What makes a small protein hold on to an HNH endonuclease domain?

The target is an HNH endonuclease signature motif containing protein from Peptostreptococcus porci, possibly one domain of it.

Target sequence: MDNKTLQKLINWTREGKTYRCYQLNQWRGKNGIRNQALARDRYECQDCAKLGKYSKAVEVHHIKELKTHPHLFLNLDNVVCLCKECHNKRHDRDQRGGSKKIKKFENIERW

The binder is a 69-residue miniprotein, and this is where it begins.

Starting design: QSAYDKFYDSLDDDTYDEFFNKMPPEDREELERRMEENPEEYYPGYGDPEFDSNIYLFYQLALKNGLIQ

Predicted starting complex, target first:
């Protein structure tokens, strides 16, 4: 990751705009980390795989979070592909309590 | 390859910032609201036509504001 990109990640995080980090072509694009992680993990949930189970991956989860480790945001070793259930399980364990997150938009219309 | 797919694949960060800063305030606010509410979208992979992304809204707004085509 070049210094310009790292500085953008730091600035957006400081400004409370971490959502913009996921719009980076280096993350979302054809050759971005998200697609590389999905291909590496064969589109399978890695936590289910440890239990000898199959589940389709639908999330690319950061092991070290962006806020504390911005330099690892685009590091392939810092992501793991998970199914929705395993992602929620890790997310709940990683939360320190406090406010509940609002569920994502299920009724957003496609254009 | 559709026009949206080409836009999605070629949109770099500098172009993103240029287009975003050229948009009217209400369009920028809508983009940020949507990104904040769903910053990382679930989908099975690259190029999935069922993917309704923050970049798709950005593309529509770029067209509306004459920034592309």
């Amino acid at each position: 990751m070049d210094n310009k990109t790292l500085q953008k990640l730091i600035n957006w995080t400081r400004e409370g705009k971490t959502y913009r980090c996921y719009q980076l072509n280096q993350w979302r694009g054809k050759n971005g980390i998200r697609n590389q992680a999905l291909a590496r993990d064969r589109y399978e949930c890695q936590d289910c795989a440890k239990l000898g189970k199959y589940s389709k991956a639908v999330e690319v989860h950061h092991i070290k979070e962006l806020k504390t480790h911005p330099h690892l945001f685009l590091n392939l070793d810092n992501v793991v592909c998970l199914c929705k259930e395993c992602h929620n399980k890790r997310h709940d364990r990683d939360q320190r309590g406090g406010s509940k997150k609002i569920k994502k938009f299920e009724n957003i219309e496609r254009w | 390859q559709s026009a949206y797919d080409k836009f999605y694949d070629s949109l770099d960060d500098d172009t993103y910032d240029e287009f975003f800063n050229k948009m009217p305030p209400e369009d920028r606010e809508e983009l940020e609201r949507r990104m904040e509410e769903n910053p990382e979208e679930y989908y099975p992979g690259y190029g999935d036509p069922e993917f309704d992304s923050n970049i798709y809204l950005f593309y529509q707004l770029a067209l509306k504001n004459g920034l592309i085509q």

Every structure and every binding outcome below was computed by a model, not measured in a lab.

Step 1. Is the Y16->D, P39->Y variant a stronger binder than the starting design?

Prediction: No, it's a weaker binder, so the starting design stays the working design. Y16, in the binder's second helix, packs against the target's R20 and Q23. Its replacement, D16, forms a salt bridge with the target's R28 instead. P39, in the loop after the third helix, rests on the target's Y19, while Y39 packs on Y22. The binder also shifts, and Y8 in its first helix gives up its packing on R28 and its hydrogen bond to R34. My inference is that one new charge pair doesn't repay the lost packing, though the two edits can't be separated.

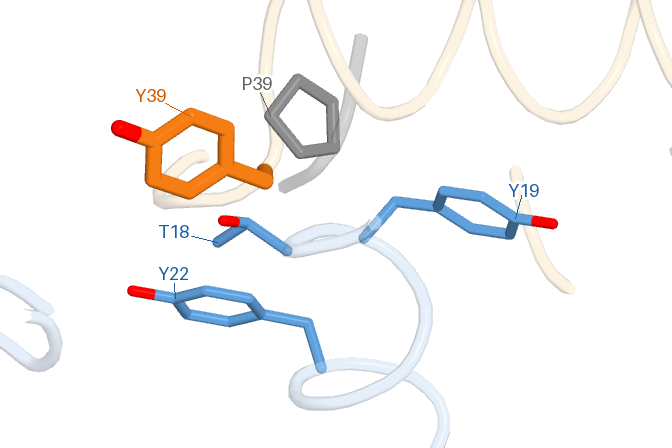
Close-up of P39->Y, with the old side chain in gray, the new one in orange, and the target's T18, Y19 and Y22 in blue. The close-ups each come from a single predicted structure, whose polar contacts are dashed; only those that persist from model to model count as bonds in the text.

Step 2. I would be grateful to learn whether the Y8->D, L11->D, D14->Y, I55->Q variant is expected to keep, gain or lose binding to the target.

Prediction: Likely to lose binding, and by a wide margin, so the working design doesn't change. In that design, Y8 packs on the target's R28 and hydrogen-bonds with R28 and R34. L11, in the loop between the first two helices, makes a backbone hydrogen bond to R28. D14 pairs with K4, and I55, in the fourth helix, packs on R28. The model can't place the variant reliably, so there are no new contacts to compare. Putting polar side chains where greasy L11 and I55 were may be part of the problem, but four edits came together and none can be singled out.

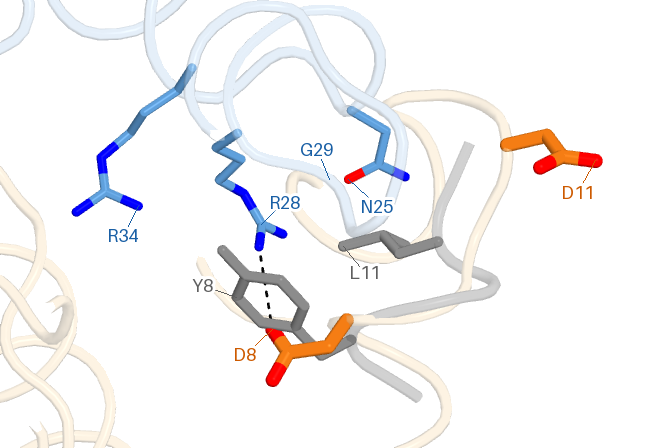
Close-up of Y8->D and L11->D, with the target's N25, R28, G29 and R34.

Step 3. Does the set Y16->F, K22->A, Y42->W, F51->L help or hurt?

Prediction: It helps, and all four edits carry forward into the working design. The clearest change is at position 42, in the loop after the third helix. Y42 packs on the target's E59, whereas W42 packs on Y22, Q23 and R28. F16 keeps the contact with Q23 but not the one with R20. Position 22 doesn't steadily touch the target before or after, and L51 only grazes I108. As the binder shifts, P39 adds Y22 to its contacts, while Y8 loses its packing on R28 and its hydrogen bond to R34. Tryptophan's large aromatic surface is a likely contributor, though the edits weren't tested apart.

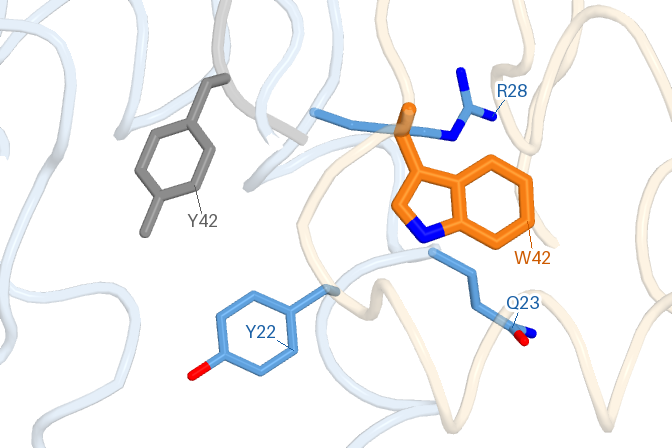
Close-up of Y42->W, with the old binder laid onto the new pose and the target's Y22, Q23 and R28 shown.

Step 4. I only have budget for variants that improve binding. Does D5->Y, D14->Q, E36->D, L51->N qualify?

Prediction: It doesn't; binding goes down sharply, and the working design stays put. E36, in the third helix, packs on the target's Y19, but D36 makes only slight contact with Y19 and G16. D14 gives up its salt bridge with K4 on becoming Q14, and N51 loses the light touch on I108. Position 5 has no steady contact either way. Elsewhere, D17 trades a salt bridge with K8 for one with R20, and the binder's Y43 loses a hydrogen bond to the target's R34. Aspartate is shorter than glutamate, which probably explains the weaker contact at 36, but not necessarily the whole drop.

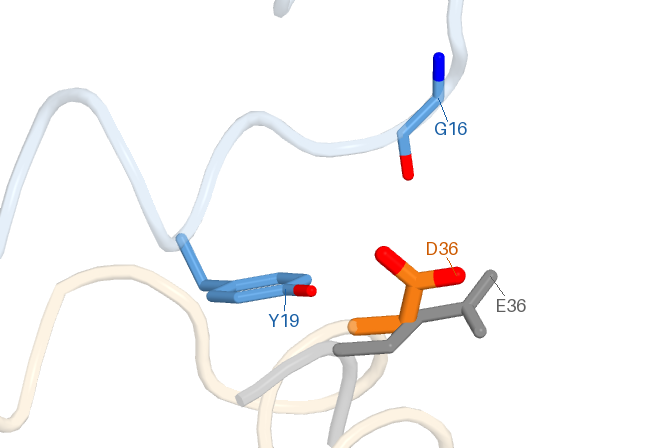
Close-up of E36->D, with the target's G16 and Y19.

Step 5. Would D5->E, E37->F help or hurt the interaction with the target?

Prediction: Hurt, and badly, so neither edit is kept. E37 sits in the third helix and has only a slight contact with the target's K103. F37 gains real packing, on K101. Position 5 still touches nothing steadily. But the binder shifts, and three salt bridges disappear: D14 with K4, D17 with K8, and E32 with K17. D17 picks up R20 as a new partner, and F16 packs on R20 too. The likely lesson is that one extra greasy contact can't cover the loss of several charge pairs, although the model doesn't show which edit moves the binder.

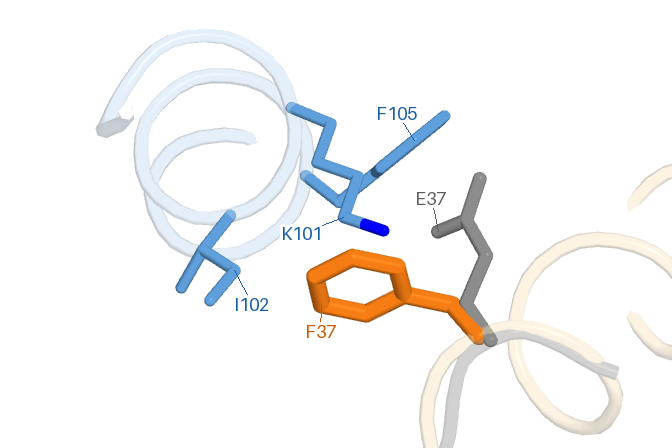
Close-up of E37->F, with the old binder laid onto the new pose and the target's K101, I102 and F105 shown.

Step 6. Give a verdict on E36->V, W42->I: tighter, looser, or same binding?

Prediction: Looser, so the working design keeps E36 and W42. V36 still packs on the target's Y19. I42 leaves Y22, Q23 and R28 behind and packs instead on R34, L38, A57 and V58, with a backbone-to-backbone hydrogen bond to V58. The whole binder sits differently. This is a useful caution, because a longer list of contacts doesn't guarantee a better prediction. Isoleucine is smaller than tryptophan and has no aromatic ring, which may be why the original arrangement isn't held, but the change at 36 could also play a part.

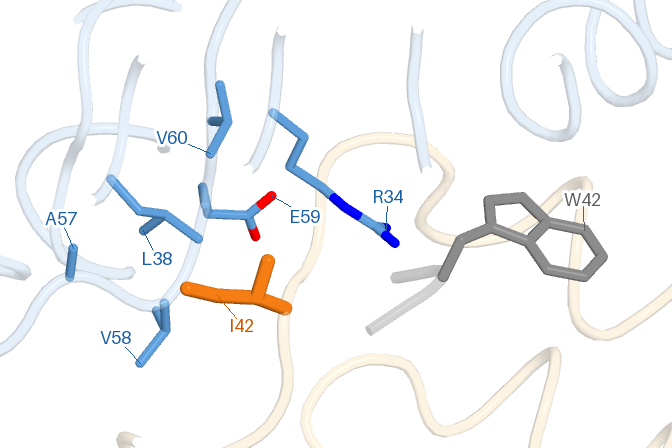
Close-up of W42->I, with the old binder laid onto the new pose and the target's R34, L38, A57, V58, E59 and V60 shown.

Step 7. Is the E37->R, E40->D variant a stronger binder?

Prediction: Yes, stronger, and both edits join the working design. E40, in the loop after the third helix, packs on the target's Y22 but sits near E59, which carries the same charge. D40 packs on Y22 and W27, hydrogen-bonds to W27 and forms a salt bridge with R34. R37 has no steady contact with the target. The small shift also lets the side chain of W42 hydrogen-bond to the backbone of Y22, while D14 loses its salt bridge with K4. The new pairing of opposite charges at D40 is the likeliest source of the gain, though E37->R came along with it.

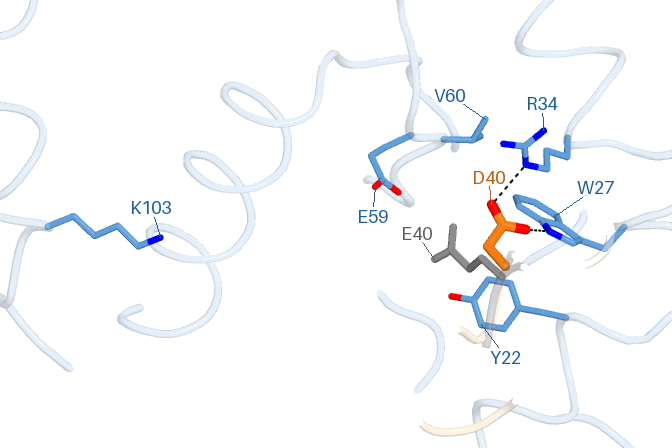
Close-up of E40->D, with the target's Y22, W27, R34, E59, V60 and K103.

Step 8. I would be grateful to learn whether the Y8->A, D48->G variant is expected to keep, gain or lose binding.

Prediction: Likely to keep it, at about the same level, so the working design isn't replaced. By now Y8 only brushes the target's R28, and A8 doesn't touch the target steadily at all. Position 48, in a loop, has no steady contact before or after. Elsewhere, the binder's Y46 gains packing on the target's Y43, and W42 loses its hydrogen bond to the backbone of Y22. Since Y8 was contributing so little contact, there was probably little to lose by trimming it.

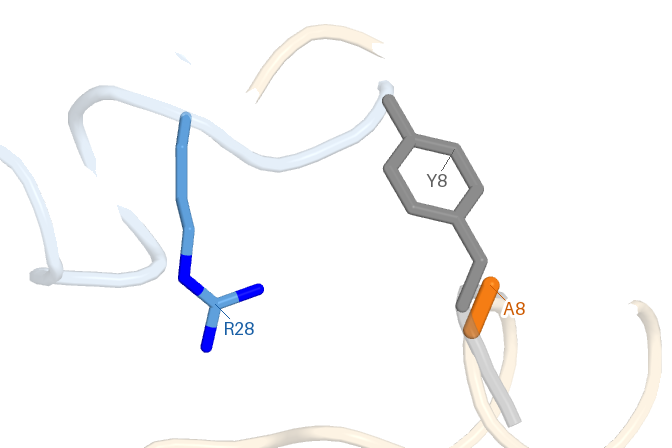
Close-up of Y8->A, with the target's R28.

Step 9. Does F16->S, D40->A help or hurt?

Prediction: It hurts, a lot, and the working design keeps F16 and D40. F16 packs on the target's Q23, but S16 has no steady contact. D40 loses its packing on Y22 and W27, its hydrogen bond to W27 and its salt bridge with R34, leaving A40 with a faint touch on E59. W42 also stops packing on R28. There are gains, including a salt bridge between D14 and K4 and packing of I55 on R28, but they don't rescue the prediction. Alanine has no charge to offer R34, and serine has no aromatic ring, so both edits plausibly contribute.

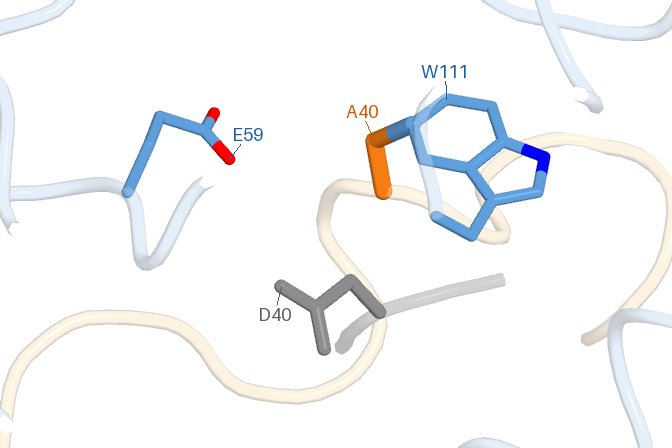
Close-up of D40->A, with the old binder laid onto the new pose and the target's E59 and W111 shown.

Step 10. I only have budget for variants that improve binding. Does Y8->A, D52->N qualify?

Prediction: It qualifies; binding goes up, and both edits are carried forward. Y8->A returns here with a different partner, and once again it removes only a marginal contact with the target's R28. Position 52, in a loop, doesn't steadily touch the target as either D or N. What does change is the binder's Y43, which moves from packing on the target's R34 to packing on R28 and hydrogen-bonding with it. The contacts don't explain how the edits bring this about, and with Y8->A flat in its earlier pairing, the credit can't be assigned.

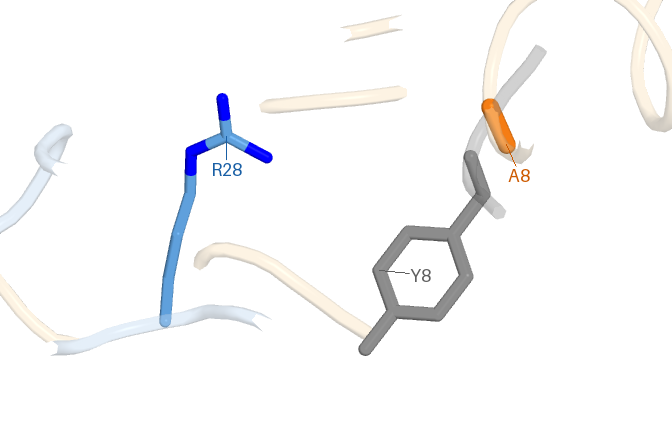
Close-up of Y8->A in this second pairing, with the target's R28.

Step 11. Would D13->N, M23->L help or hurt the interaction with the target?

Prediction: Neither, really. Binding stays about the same, and the working design is unchanged. D13, at the start of the second helix, packs on the target's L24 and N25, and its side chain hydrogen-bonds to the backbone of N25. N13 keeps that hydrogen bond and the packing on L24, and adds a hydrogen bond to Q26. Position 23 has no steady contact in either form. Asparagine is close to aspartate in size and still polar, which probably explains why so much survives.

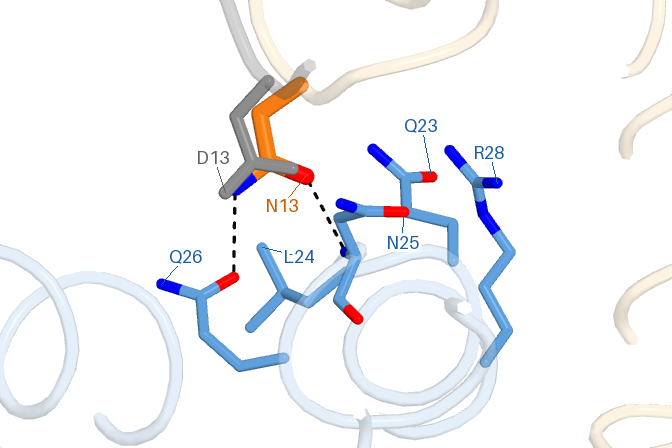
Close-up of D13->N, with the target's Q23, L24, N25, Q26 and R28.

Step 12. Give a verdict on L11->K, D13->L, E36->K, Y43->D: tighter, looser, or same binding?

Prediction: Looser, by a large margin, so none of the four is kept. Before the edits, L11 packs on the target's R28 and makes a backbone hydrogen bond to it, D13 holds L24 and N25, E36 packs on Y19, and the binder's Y43 packs on and hydrogen-bonds to R28. The variant has no trustworthy placement, so what replaces these contacts is unknown. D13->L does remove a polar side chain that was hydrogen-bonding to the target, a plausible cost, but any of the four could matter.

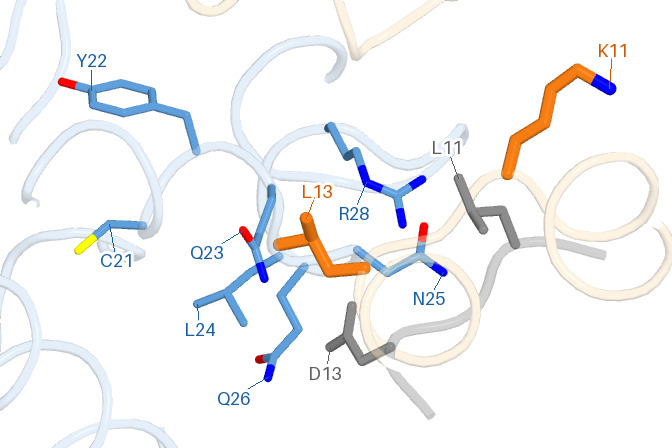
Close-up of L11->K and D13->L, with the variant laid onto the earlier design's pose and the target's C21, Y22, Q23, L24, N25, Q26 and R28 shown.

Step 13. Is the D13->E, E36->D variant a stronger binder?

Prediction: No, it's a much weaker one, and the working design stands. Both edits keep the negative charge. One lengthens the side chain that meets L24 and N25 on the target, and the other shortens the one that packs on Y19. Again the model offers no dependable pose, so the new contacts can't be read. With charge unchanged, side-chain length is the likely issue at one or both positions.

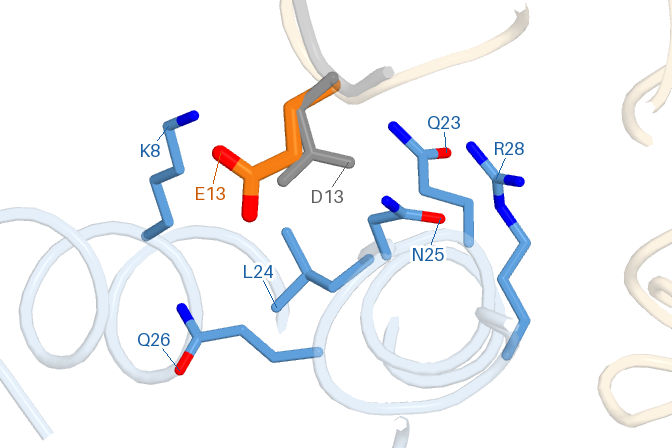
Close-up of D13->E, with the variant laid onto the earlier design's pose and the target's K8, Q23, L24, N25, Q26 and R28 shown.

Step 14. I would be grateful to learn whether the R34->N, Y43->E variant, both edits in the binder, is expected to keep, gain or lose binding.

Prediction: Likely to lose binding, and heavily, so the working design is kept. The binder's own R34, in its third helix, has no steady contact with the target, and neither does N34. Y43 packs on and hydrogen-bonds to the target's R28, but E43 reaches nothing steadily. The binder shifts, L11 stops packing on R28, and D13 gives up L24 and the backbone of N25 for a salt bridge with K8. Glutamate lacks tyrosine's aromatic ring, a likely reason the contact at 43 isn't kept, even with a positive charge nearby.

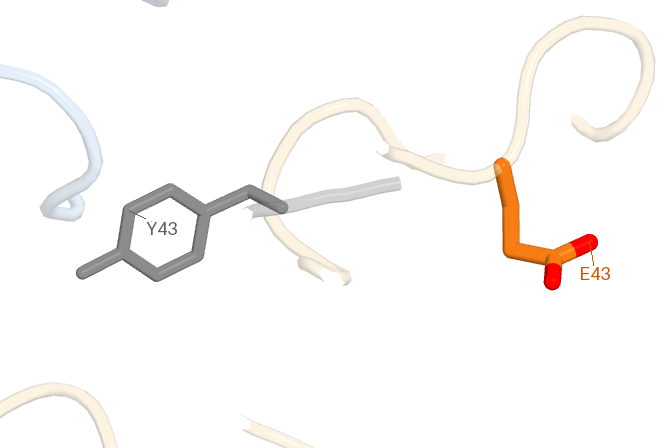
Close-up of Y43->E, with the old binder laid onto the new pose and no target residue close enough to be drawn.

Step 15. Does F16->M, E36->K help or hurt?

Prediction: It hurts, strongly, and neither edit is carried forward. At first glance little changes: M16 still packs on the target's Q23, and K36 still packs on Y19. The losses are at neighboring positions, where M35 no longer packs on R20 or Q23 and the binder's Y43 loses its hydrogen bond to R28. The contacts don't fully explain so large a drop. One possible factor is that E36->K puts a positive charge against a target surface already rich in lysine and arginine.

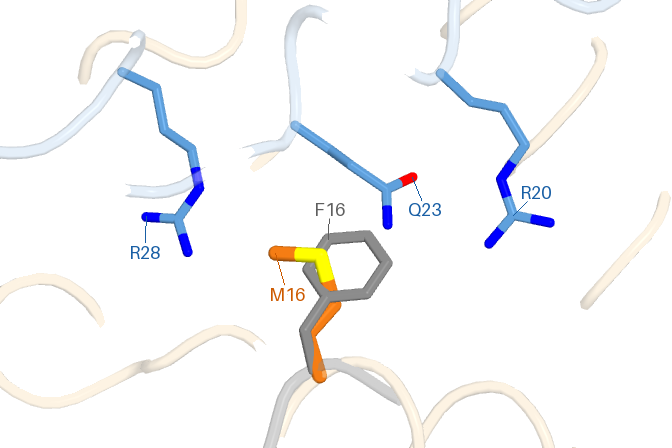
Close-up of F16->M, with the target's R20, Q23 and R28.

Step 16. I only have budget for variants that improve binding. Does D17->E, F20->L, E36->W, P39->V qualify?

Prediction: It doesn't; binding goes down steeply, and the working design remains. D17 and F20, both in the second helix, have only light contacts, D17 with the target's K8, R20 and Q23, and F20 with R20. E36 packs on Y19, and P39 packs on Y19 and Y22. No reliable pose emerges for the variant, so the contacts can't say which edit does the damage. Replacing charged E36 with bulky, neutral tryptophan is one candidate among four.

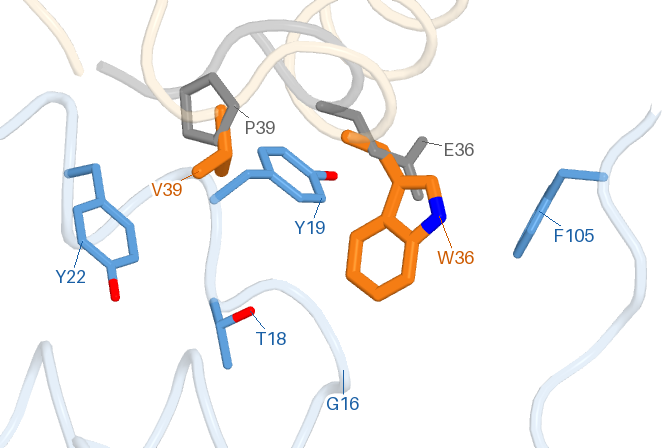
Close-up of E36->W and P39->V, with the target's G16, T18, Y19, Y22 and F105.

Step 17. Would D13->N, W42->Y help or hurt the interaction with the target?

Prediction: Hurt, by a large margin, so the working design is unchanged. N13 makes the same contacts it made in its earlier pairing with M23->L, where binding held level. Y42, however, packs only on the target's R34, losing Y22, Q23 and R28 along with the hydrogen bond to the backbone of Y22. E32 also loses its salt bridge with K17. Suspicion therefore falls on W42->Y, since tyrosine has a smaller aromatic surface than tryptophan, although the pair was never split.

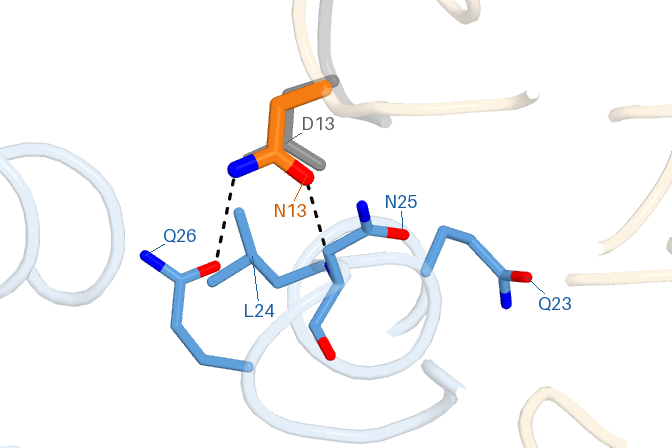
Close-up of D13->N, with the old binder laid onto the new pose and the target's Q23, L24, N25 and Q26 shown.

That was the last step. The best design overall is the working design from step 10, predicted to bind far better than the starting one. It carries Y8->A, Y16->F, K22->A, E37->R, E40->D, Y42->W, F51->L and D52->N.

Final design: QSAYDKFADSLDDDTFDEFFNAMPPEDREELERRMERNPDEWYPGYGDPELNSNIYLFYQLALKNGLIQ

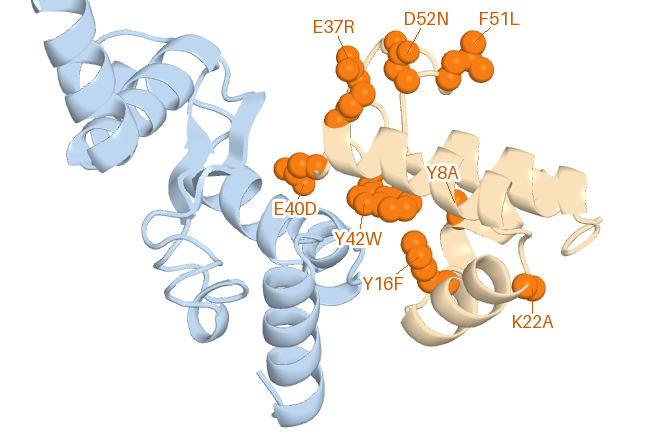
The whole final complex, with the target in pale blue, the binder in pale orange, and the side chains that differ from the start as orange spheres.

So what does this target want from a binder? The predictions favor a mix of aromatic surface and well-placed negative charge against a helical face rich in arginine, lysine and tyrosine. At position 42 they favor tryptophan, which covers the target's Y22, Q23 and R28; isoleucine and tyrosine both came with losses. At 40 they favor aspartate, which reaches W27 and R34. At 16 an aromatic side chain looks best, with phenylalanine in the final design and aspartate, serine and methionine all in weaker variants.

Position 36 favors glutamate against the target's Y19, as every replacement tried there came with a loss, though always alongside other edits. Position 13 favors a short polar side chain beside L24 and N25: asparagine held level once, while glutamate and leucine appeared in much weaker variants. Tyrosine at 43 and leucine at 11 both meet R28, and charged replacements at either came with large drops. Proline at 39 is worth keeping on similar, equally tangled evidence. E32 and M35 also touch the target in the final design, but were never edited, so their importance is untested.

Position 8 appears free to shrink to alanine. What to avoid, on these predictions, is trading aromatic surface for small or charged side chains, changing the length of a well-fitted acid, or trusting a new contact without checking what the rest of the binder gives up.